The nanobody covered a patch of its target, a stress-response A/B barrel domain-containing protein from Bacillota, that ran from the end of a helix through a loop and onto the edge of a β-strand.

Target sequence: MVKHVVCMKFKDRGEAPKIAQMLRSLVGKVPTLLSMEVGLDYMQSQRSYDLVLIATYASREALDAYSVHPEHKKVQEYIHGVREAVVAVDYEY

Starting nanobody: QVQLVESGGGLVQAGGSLRLSCAVSGRTSNILLVGWFRQAPGKEREFVATINWAEGITLYADSVKGRFTISRDTAKNMVFLQMNSLKIEDTALYYCAVLELSDRVSFNDPRYYDYWGQGTQVTVSS

Co-folded model of the target and the binder:
């Protein structure tokens, strides 16, 4: 099993609710995306990002297939236009 | 609240076809997925197919790919499962289920689905 954890900061954090829905809606469109959790940050401190996603895949190969999937690319393309910063951790469990 | 009523189950010979229907009523504005699950006696409920309510994109369990087709009629709030080339191992109680958009979602894990019908029996004989 693989867990994909991504934190994003947007040029305008008002985008975060829309992006959260776009990310959650990938479930059932991308066959290798087993689950998605998306949270919106409430703390808004100096070190805070705006949004976290936590996604699960059966394997590293499943994550790779997700990364190139057309439905994911549509969401990623929108996010690239509004994202200021991103950090990620991927791990097996 | 969402209410789900399955119909179209019955007895069918192996190799035959059957079409299941799911009537979806109540609040439909937050539906992400409508899915079919099945449960054979003594087994756990297993994923069969799902359809994205807004866009119609479909996913299938490997065991039914090429034989089953999920579809929807959003104007009538209906979801269908066309089952072709039926096998004895397809015998089960078939459930329609709704997954609403929420912070955490999964397409093939029945624990994530919020509303369920009572099920319709499909029995495949040789």
């Amino acid at each position: 099993m693989v867990k994909h954890v991504v934190c994003m900061k947007f040029k305008d954090r008002g985008e975060a609710p829309k992006i959260a829905q776009m990310l959650r809606s990938l479930v059932g469109k991308v066959p290798t995306l087993l689950s998605m959790e998306v949270g919106l940050d409430y703390m808004q401190s100096q070190r805070s990002y705006d949004l976290v996603l936590i996604a699960t895949y059966a394997s590293r190969e499943a994550l790779d297939a997700y990364s190139v999937h057309p439905e994911h690319k549509k969401v990623q393309e929108y996010i690239h236009g509004v994202r200021e910063a991103v950090v990620a951790v991927d791990y097996e469990y | 609240q969402v209410q789900l009523v399955e119909s179209g189950g019955g007895l069918v010979q192996a190799g035959g076809s059957l079409r299941l229907s799911c009537a979806v009523s109540g609040r439909t504005s937050n539906i992400l997925l409508v899915g079919w699950f099945r449960q054979a006696p003594g087994k756990e409920r297993e994923f069969v197919a799902t359809i994205n309510w807004a866009e119609g994109i479909t996913l299938y369990a490997d065991s039914v790919k090429g034989r089953f087709t999920i579809s929807r009629d959003t104007a009538k709030n209906m979801v269908f499962l066309q089952m072709n080339s039926l096998k004895i191992e397809d015998t089960a109680l078939y459930y329609c289920a709704v997954l609403e958009l929420s912070d955490r979602v999964s397409f093939n894990d029945p624990r994530y689905y919020d509303y369920w019908g009572q099920g319709t029996q499909v029995t495949v004989s040789s």

Residues are numbered sequentially along each chain, not by an antibody scheme. On the target, the helix presented Q21, R24 and S25, the loop ran from V27 to L33, and the strand from L34 to V38, with E71 on another helix nearby. The binder's CDR1 and CDR2 met mainly the helix end and loop, while CDR3 lay along the strand. All structures and effects described here came from computation, not from experiment. Each mutation was made in the binder, on the best design so far, called the working design.

The first design was R104→K, at a CDR3 arginine that lay against target E37. The mutation was predicted to improve binding, and it entered the working design. Lysine kept the positive charge and the same contact with the glutamate, so the contacts did not explain the gain.

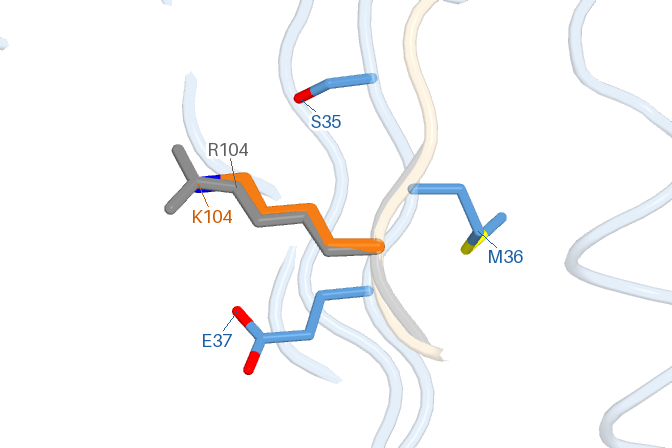
R104→K beside target S35, M36 and E37, with the old side chain in gray, the new one in orange and the target's residues in blue. Here and below, any dashes link polar atoms that lie close in one sampled model; a bond that most other predictions lack is treated as absent in the text.

In I57→F/K104→D/F107→Y, the original isoleucine touched target K29, the lysine E37, and the phenylalanine V27, G28, P31, L33 and L34. The modelled affinity seemed to end up much lower, and the working design stood. The variant could not be placed reliably on the target. Aspartate may have been repelled by E37, but no mutation could be singled out.

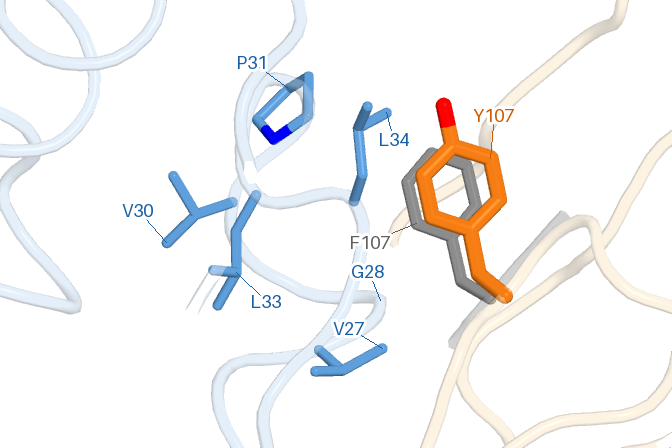
F107→Y beside the target segment from V27 to L34.

Next came L59→K/L101→R/D103→R. Binder L59 rested on target G28 and P31, L101 grazed the helix, and D103 made a salt bridge with R24 and a backbone hydrogen bond with V38. The calculation returned a large loss in affinity, with no dependable binding geometry, and the design was discarded. Added positive charge near R24, or a charge on the nonpolar loop surface, could have been responsible.

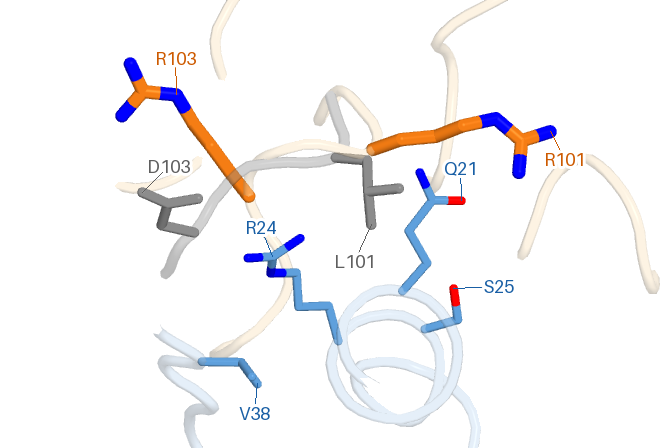
D103→R and L101→R, laid onto the earlier design's pose, near target Q21, R24, S25 and V38.

The mutation L32→V altered a CDR1 leucine that leaned on target S25. This variant was dropped, as it was predicted to bind far worse. Valine made no lasting contact with the target, which suggested that leucine's extra reach was needed to meet the helix.

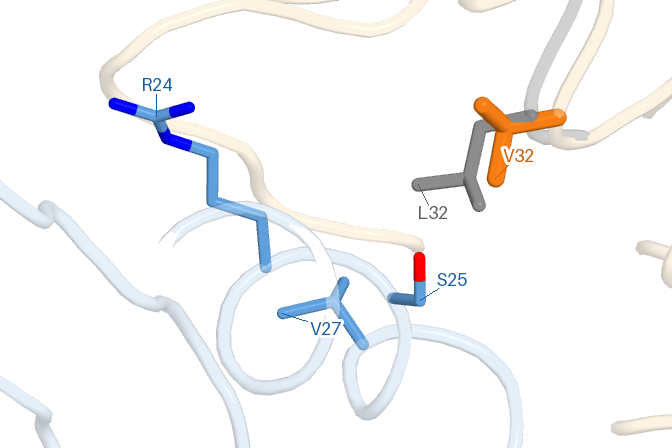
L32→V near target R24, S25 and V27.

In L32→V/L33→V/E55→R, the binder's two leucines touched target S25 and G28, while E55 paired with K29 and lay near the like-charged E71. These mutations would probably compromise binding severely, and they were not kept. The complex could not be modelled with confidence. Arginine would have faced K29 with the same charge, but L32→V had already been costly alone, so the reversal could not be judged.

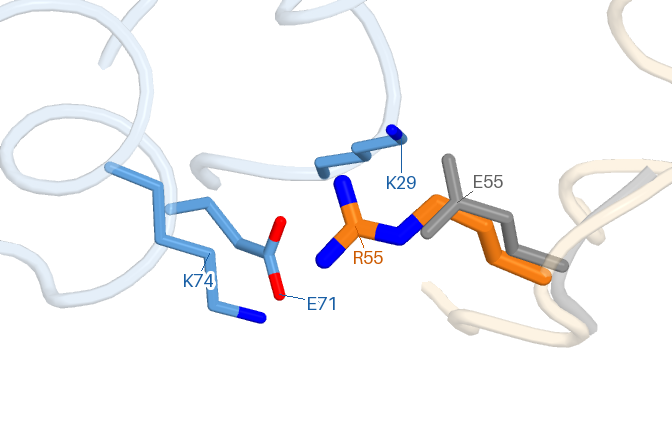
E55→R, laid onto the earlier design's pose, near target K29, E71 and K74.

The design L59→R replaced the CDR2 leucine lying over target G28 and P31. Predicted affinity fell sharply, and leucine stayed. No reliable pose emerged. Glycine and proline offer a shallow surface without a countercharge, which probably suited a long, charged side chain poorly.

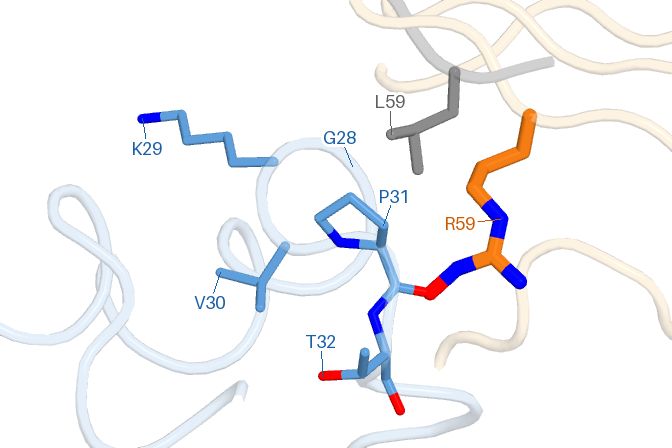
L59→R over the target loop from G28 to T32.

The combination E55→D/L59→F/S106→K changed the binder's partner for target K29, its cover for G28 and P31, and a serine that rested on S35 and hydrogen-bonded to the L34 backbone. The computed result was a large loss in affinity, and the design was set aside. Its position on the target was uncertain. A shorter acid, a bulkier ring or the missing hydroxyl might each have contributed.

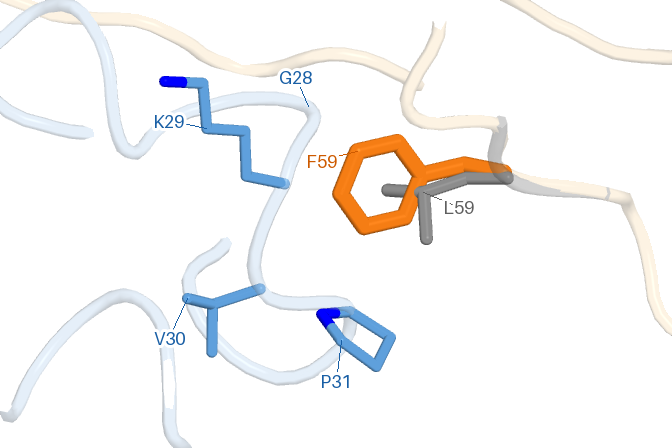
L59→F, laid onto the earlier design's pose, beside target G28, K29, V30 and P31.

In K104→R/F107→I/R111→S, the lysine lay against target E37 and the phenylalanine against the loop, while R111 had no regular partner on the target. The variant was rejected as a far weaker predicted binder. It yielded no trustworthy complex. It undid the earlier gain at 104 and removed the ring at 107, but their shares could not be separated from that of R111→S.

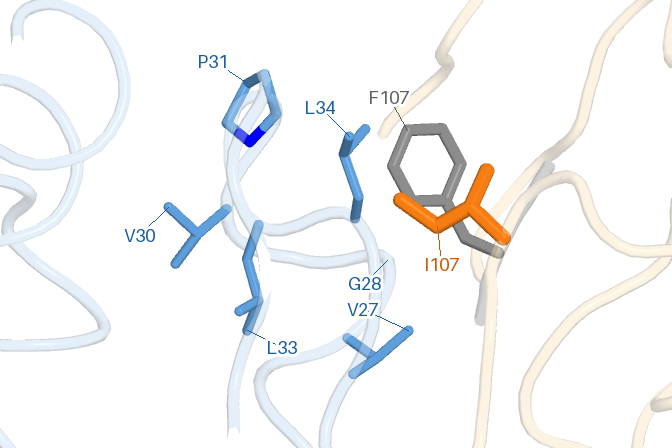
F107→I beside the target segment from V27 to L34.

The design L33→N/L101→Y/D103→R changed a binder leucine on target G28, another that skimmed the helix, and the aspartate paired with R24. According to the model, binding would be badly compromised, so the working design was unchanged. The pose was unresolved. Both designs carrying D103→R had now fared poorly, consistent with repulsion from R24, although neither tested it alone.

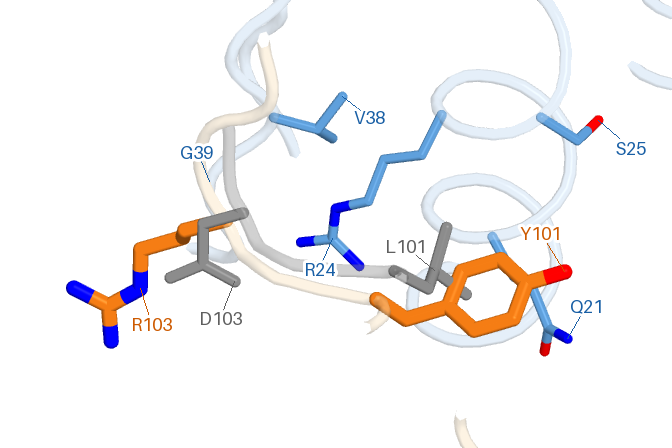
D103→R and L101→Y near target Q21, R24, S25, V38 and G39.

The pair K104→R/F107→I revisited the contacts with target E37 and the loop, this time leaving binder R111 intact. It seemed to leave the computed affinity much lower, again without a credible pose, and was not adopted. R111→S was therefore unnecessary for such a loss. Since the starting nanobody had docked with R104, the likelier cause was isoleucine, whose branched shape may have fitted poorly where a flat ring had lain.

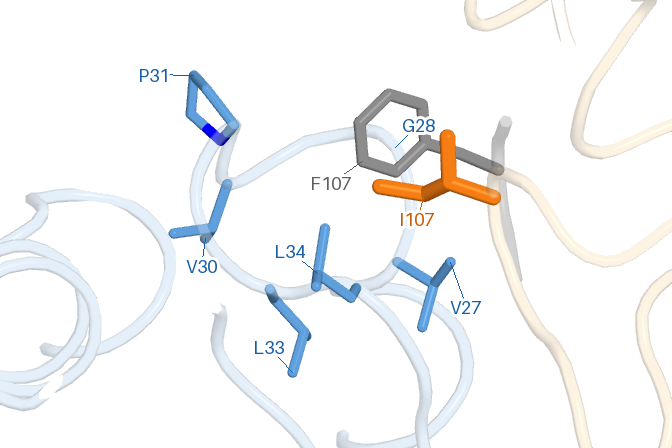
F107→I near target V27, G28, P31, L33 and L34.

In L59→F/D103→P, the leucine covered target G28 and P31, and the aspartate engaged R24 and V38. The prediction was a large loss in affinity, and both mutations were discarded. F59 reached V30 as well, while P103 kept the backbone bond to V38 but only rested against R24. Binder N52 and F107 gained hydrogen bonds to the backbones of target G28 and L34, respectively, and binder L32 lost S25. The nanobody may have shifted, at a cost that the new contacts did not repay.

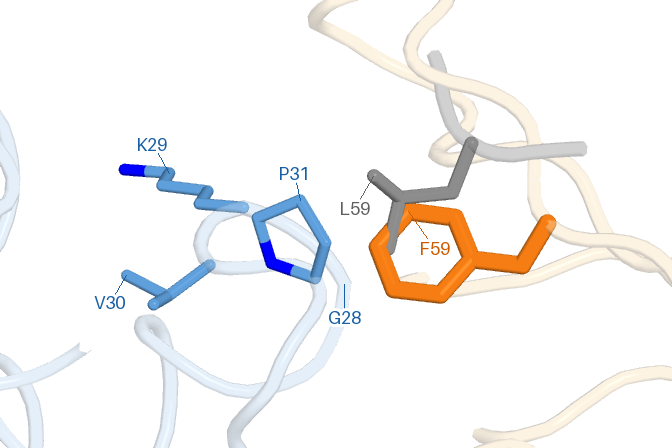
L59→F beside target G28, K29, V30 and P31.

The mutation F107→S exchanged the ring that spanned target V27, G28, P31, L33 and L34. This variant was expected to bind worse and was dropped. Serine only brushed the loop and no longer reached P31, probably leaving a nonpolar surface uncovered. The loss was milder than in the isoleucine designs, so size alone did not explain this position.

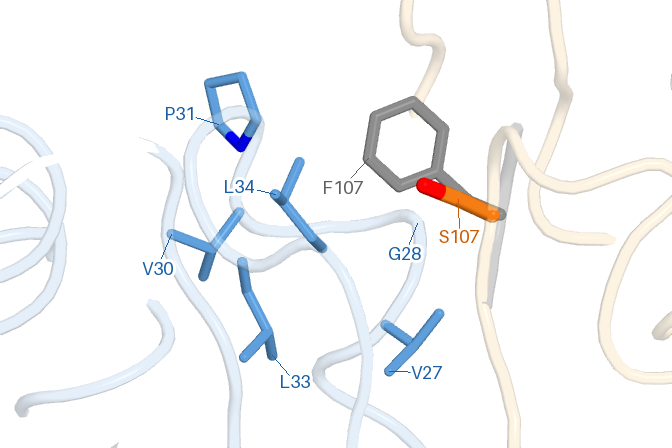
F107→S beside the target segment from V27 to L34.

In N52→Q/V105→D, the asparagine made glancing contact with target S25 and K29, while the valine sat against R24 and V27 and shared a backbone hydrogen bond with M36. Binding would probably suffer greatly from these mutations, and neither was retained. No convincing arrangement was found. Burying a carboxylate beside the paired backbones could have been costly, although glutamine's effect remained unknown.

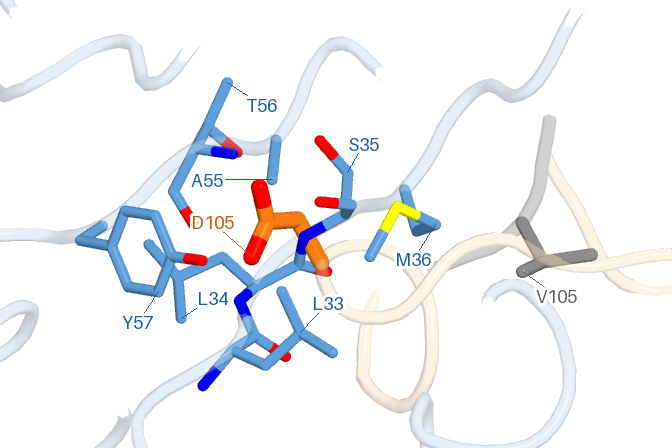
V105→D, laid onto the earlier design's pose, near target L33 to M36 and A55 to Y57.

The design K104→I/V105→F changed neighboring CDR3 residues, one against target E37 and the other against R24, V27 and M36. The modelled affinity came out far lower, and the design was abandoned. Its placement was unreliable. Phenylalanine may have crowded the strand pairing, and isoleucine gave up the positive charge beside E37.

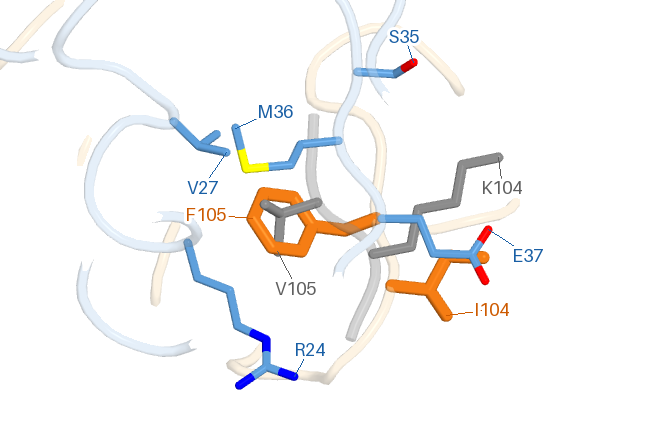
V105→F and K104→I near target R24, V27, S35, M36 and E37.

In I57→N/V105→I/F107→Y, the original residues met target K29, the R24 and V27 side chains, and the loop around P31, respectively. The computed outcome was a large loss in affinity, so the working design stood. Yet N57 and I105 kept their predecessors' contacts, and Y107 traded those with target L33 and L34 for a hydrogen bond to the P31 backbone. These contacts offered no clear explanation.

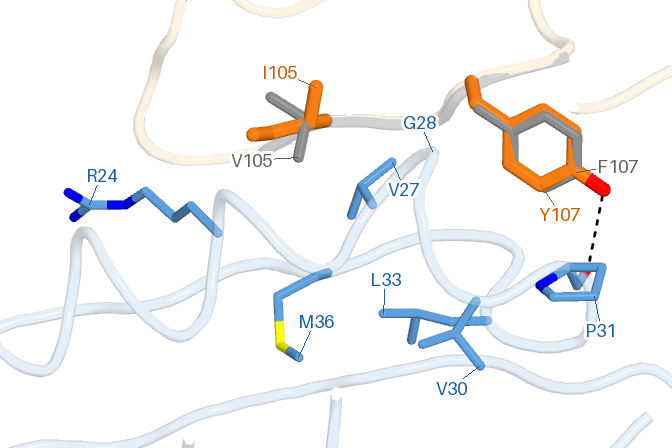
F107→Y and V105→I near target R24, V27, G28, P31 and M36.

The pair D103→S/V105→T altered the aspartate bridged to target R24 and the valine lying against R24 and V27, both also bonded to the strand's backbone. This variant was predicted to bind better and became the working design. The salt bridge and the valine's side-chain contacts disappeared, while the backbone bonds to V38 and M36 remained. Small, uncharged side chains may have let the strands pair more comfortably, though neither mutation could be credited alone.

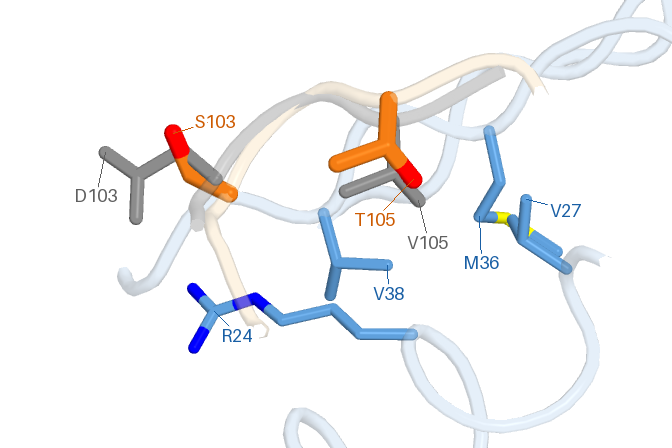
V105→T and D103→S near target R24, V27, M36 and V38.

In S102→G/F107→Y/N108→P, the serine grazed target R24, the phenylalanine lay on G28, P31, L33 and L34, and the asparagine brushed L34. Together the mutations were predicted to improve binding, and all were carried forward. G102 and P108 remained marginal contacts, while Y107 lay on G28 and P31 and hydrogen-bonded to the P31 backbone. That bond may have helped, as may a change in CDR3 shape from glycine and proline. Tyrosine had also appeared in two much poorer designs, so it was no guarantee of a gain.

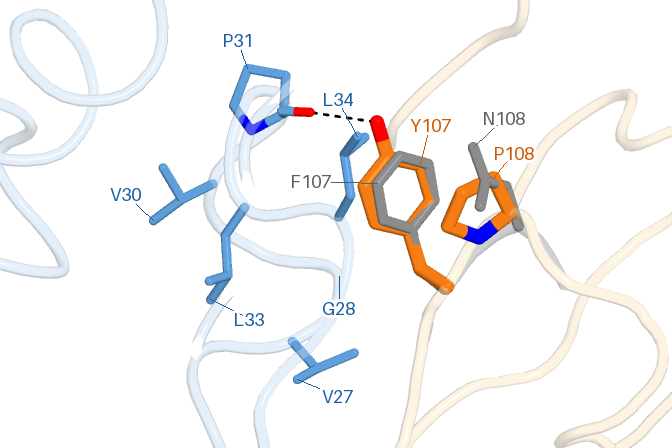
F107→Y and N108→P beside the target segment from V27 to L34.

The best design overall was thus S102→G/D103→S/R104→K/V105→T/F107→Y/N108→P. It was predicted to bind far better than the starting nanobody, and its interface was modelled with confidence.

Final nanobody: QVQLVESGGGLVQAGGSLRLSCAVSGRTSNILLVGWFRQAPGKEREFVATINWAEGITLYADSVKGRFTISRDTAKNMVFLQMNSLKIEDTALYYCAVLELGSKTSYPDPRYYDYWGQGTQVTVSS

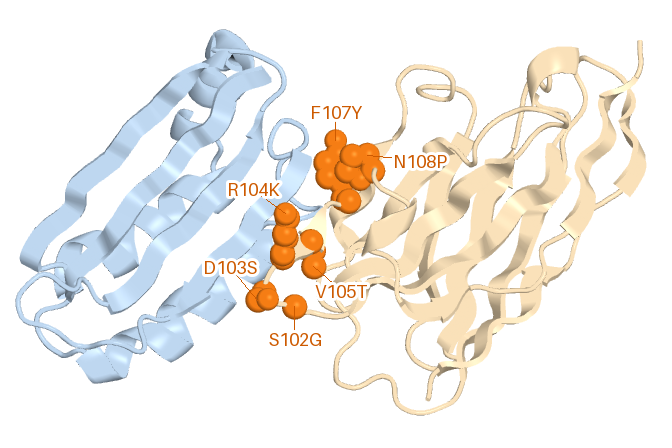
The final complex, with the target in pale blue, the binder in pale orange and the side chains that differ from the start as orange spheres.

The predictions favored a binder whose CDR3 ran along the target's exposed strand, with the backbones of positions 103 and 105 bonded to V38 and M36, and serine at 106 bonded to L34. Small, uncharged side chains suited 103 and 105 in combination, and the salt bridge to R24 was dispensable. Lysine was preferred to arginine at 104, beside E37. The target loop around G28 and P31 was best covered by an aromatic ring at 107 and leucine at 59, and leucine at 32 supplied the reach to S25. Binder L33, E55 and I57 stayed against the loop throughout, with E55 pairing with K29, but were never tested singly.

The clearest things to avoid were valine at 32, arginine at 59, and serine or isoleucine at 107. On the weaker evidence of combined mutations, the predictions also disfavored arginine at 103, an acid at 104, and a charged or larger side chain at 105.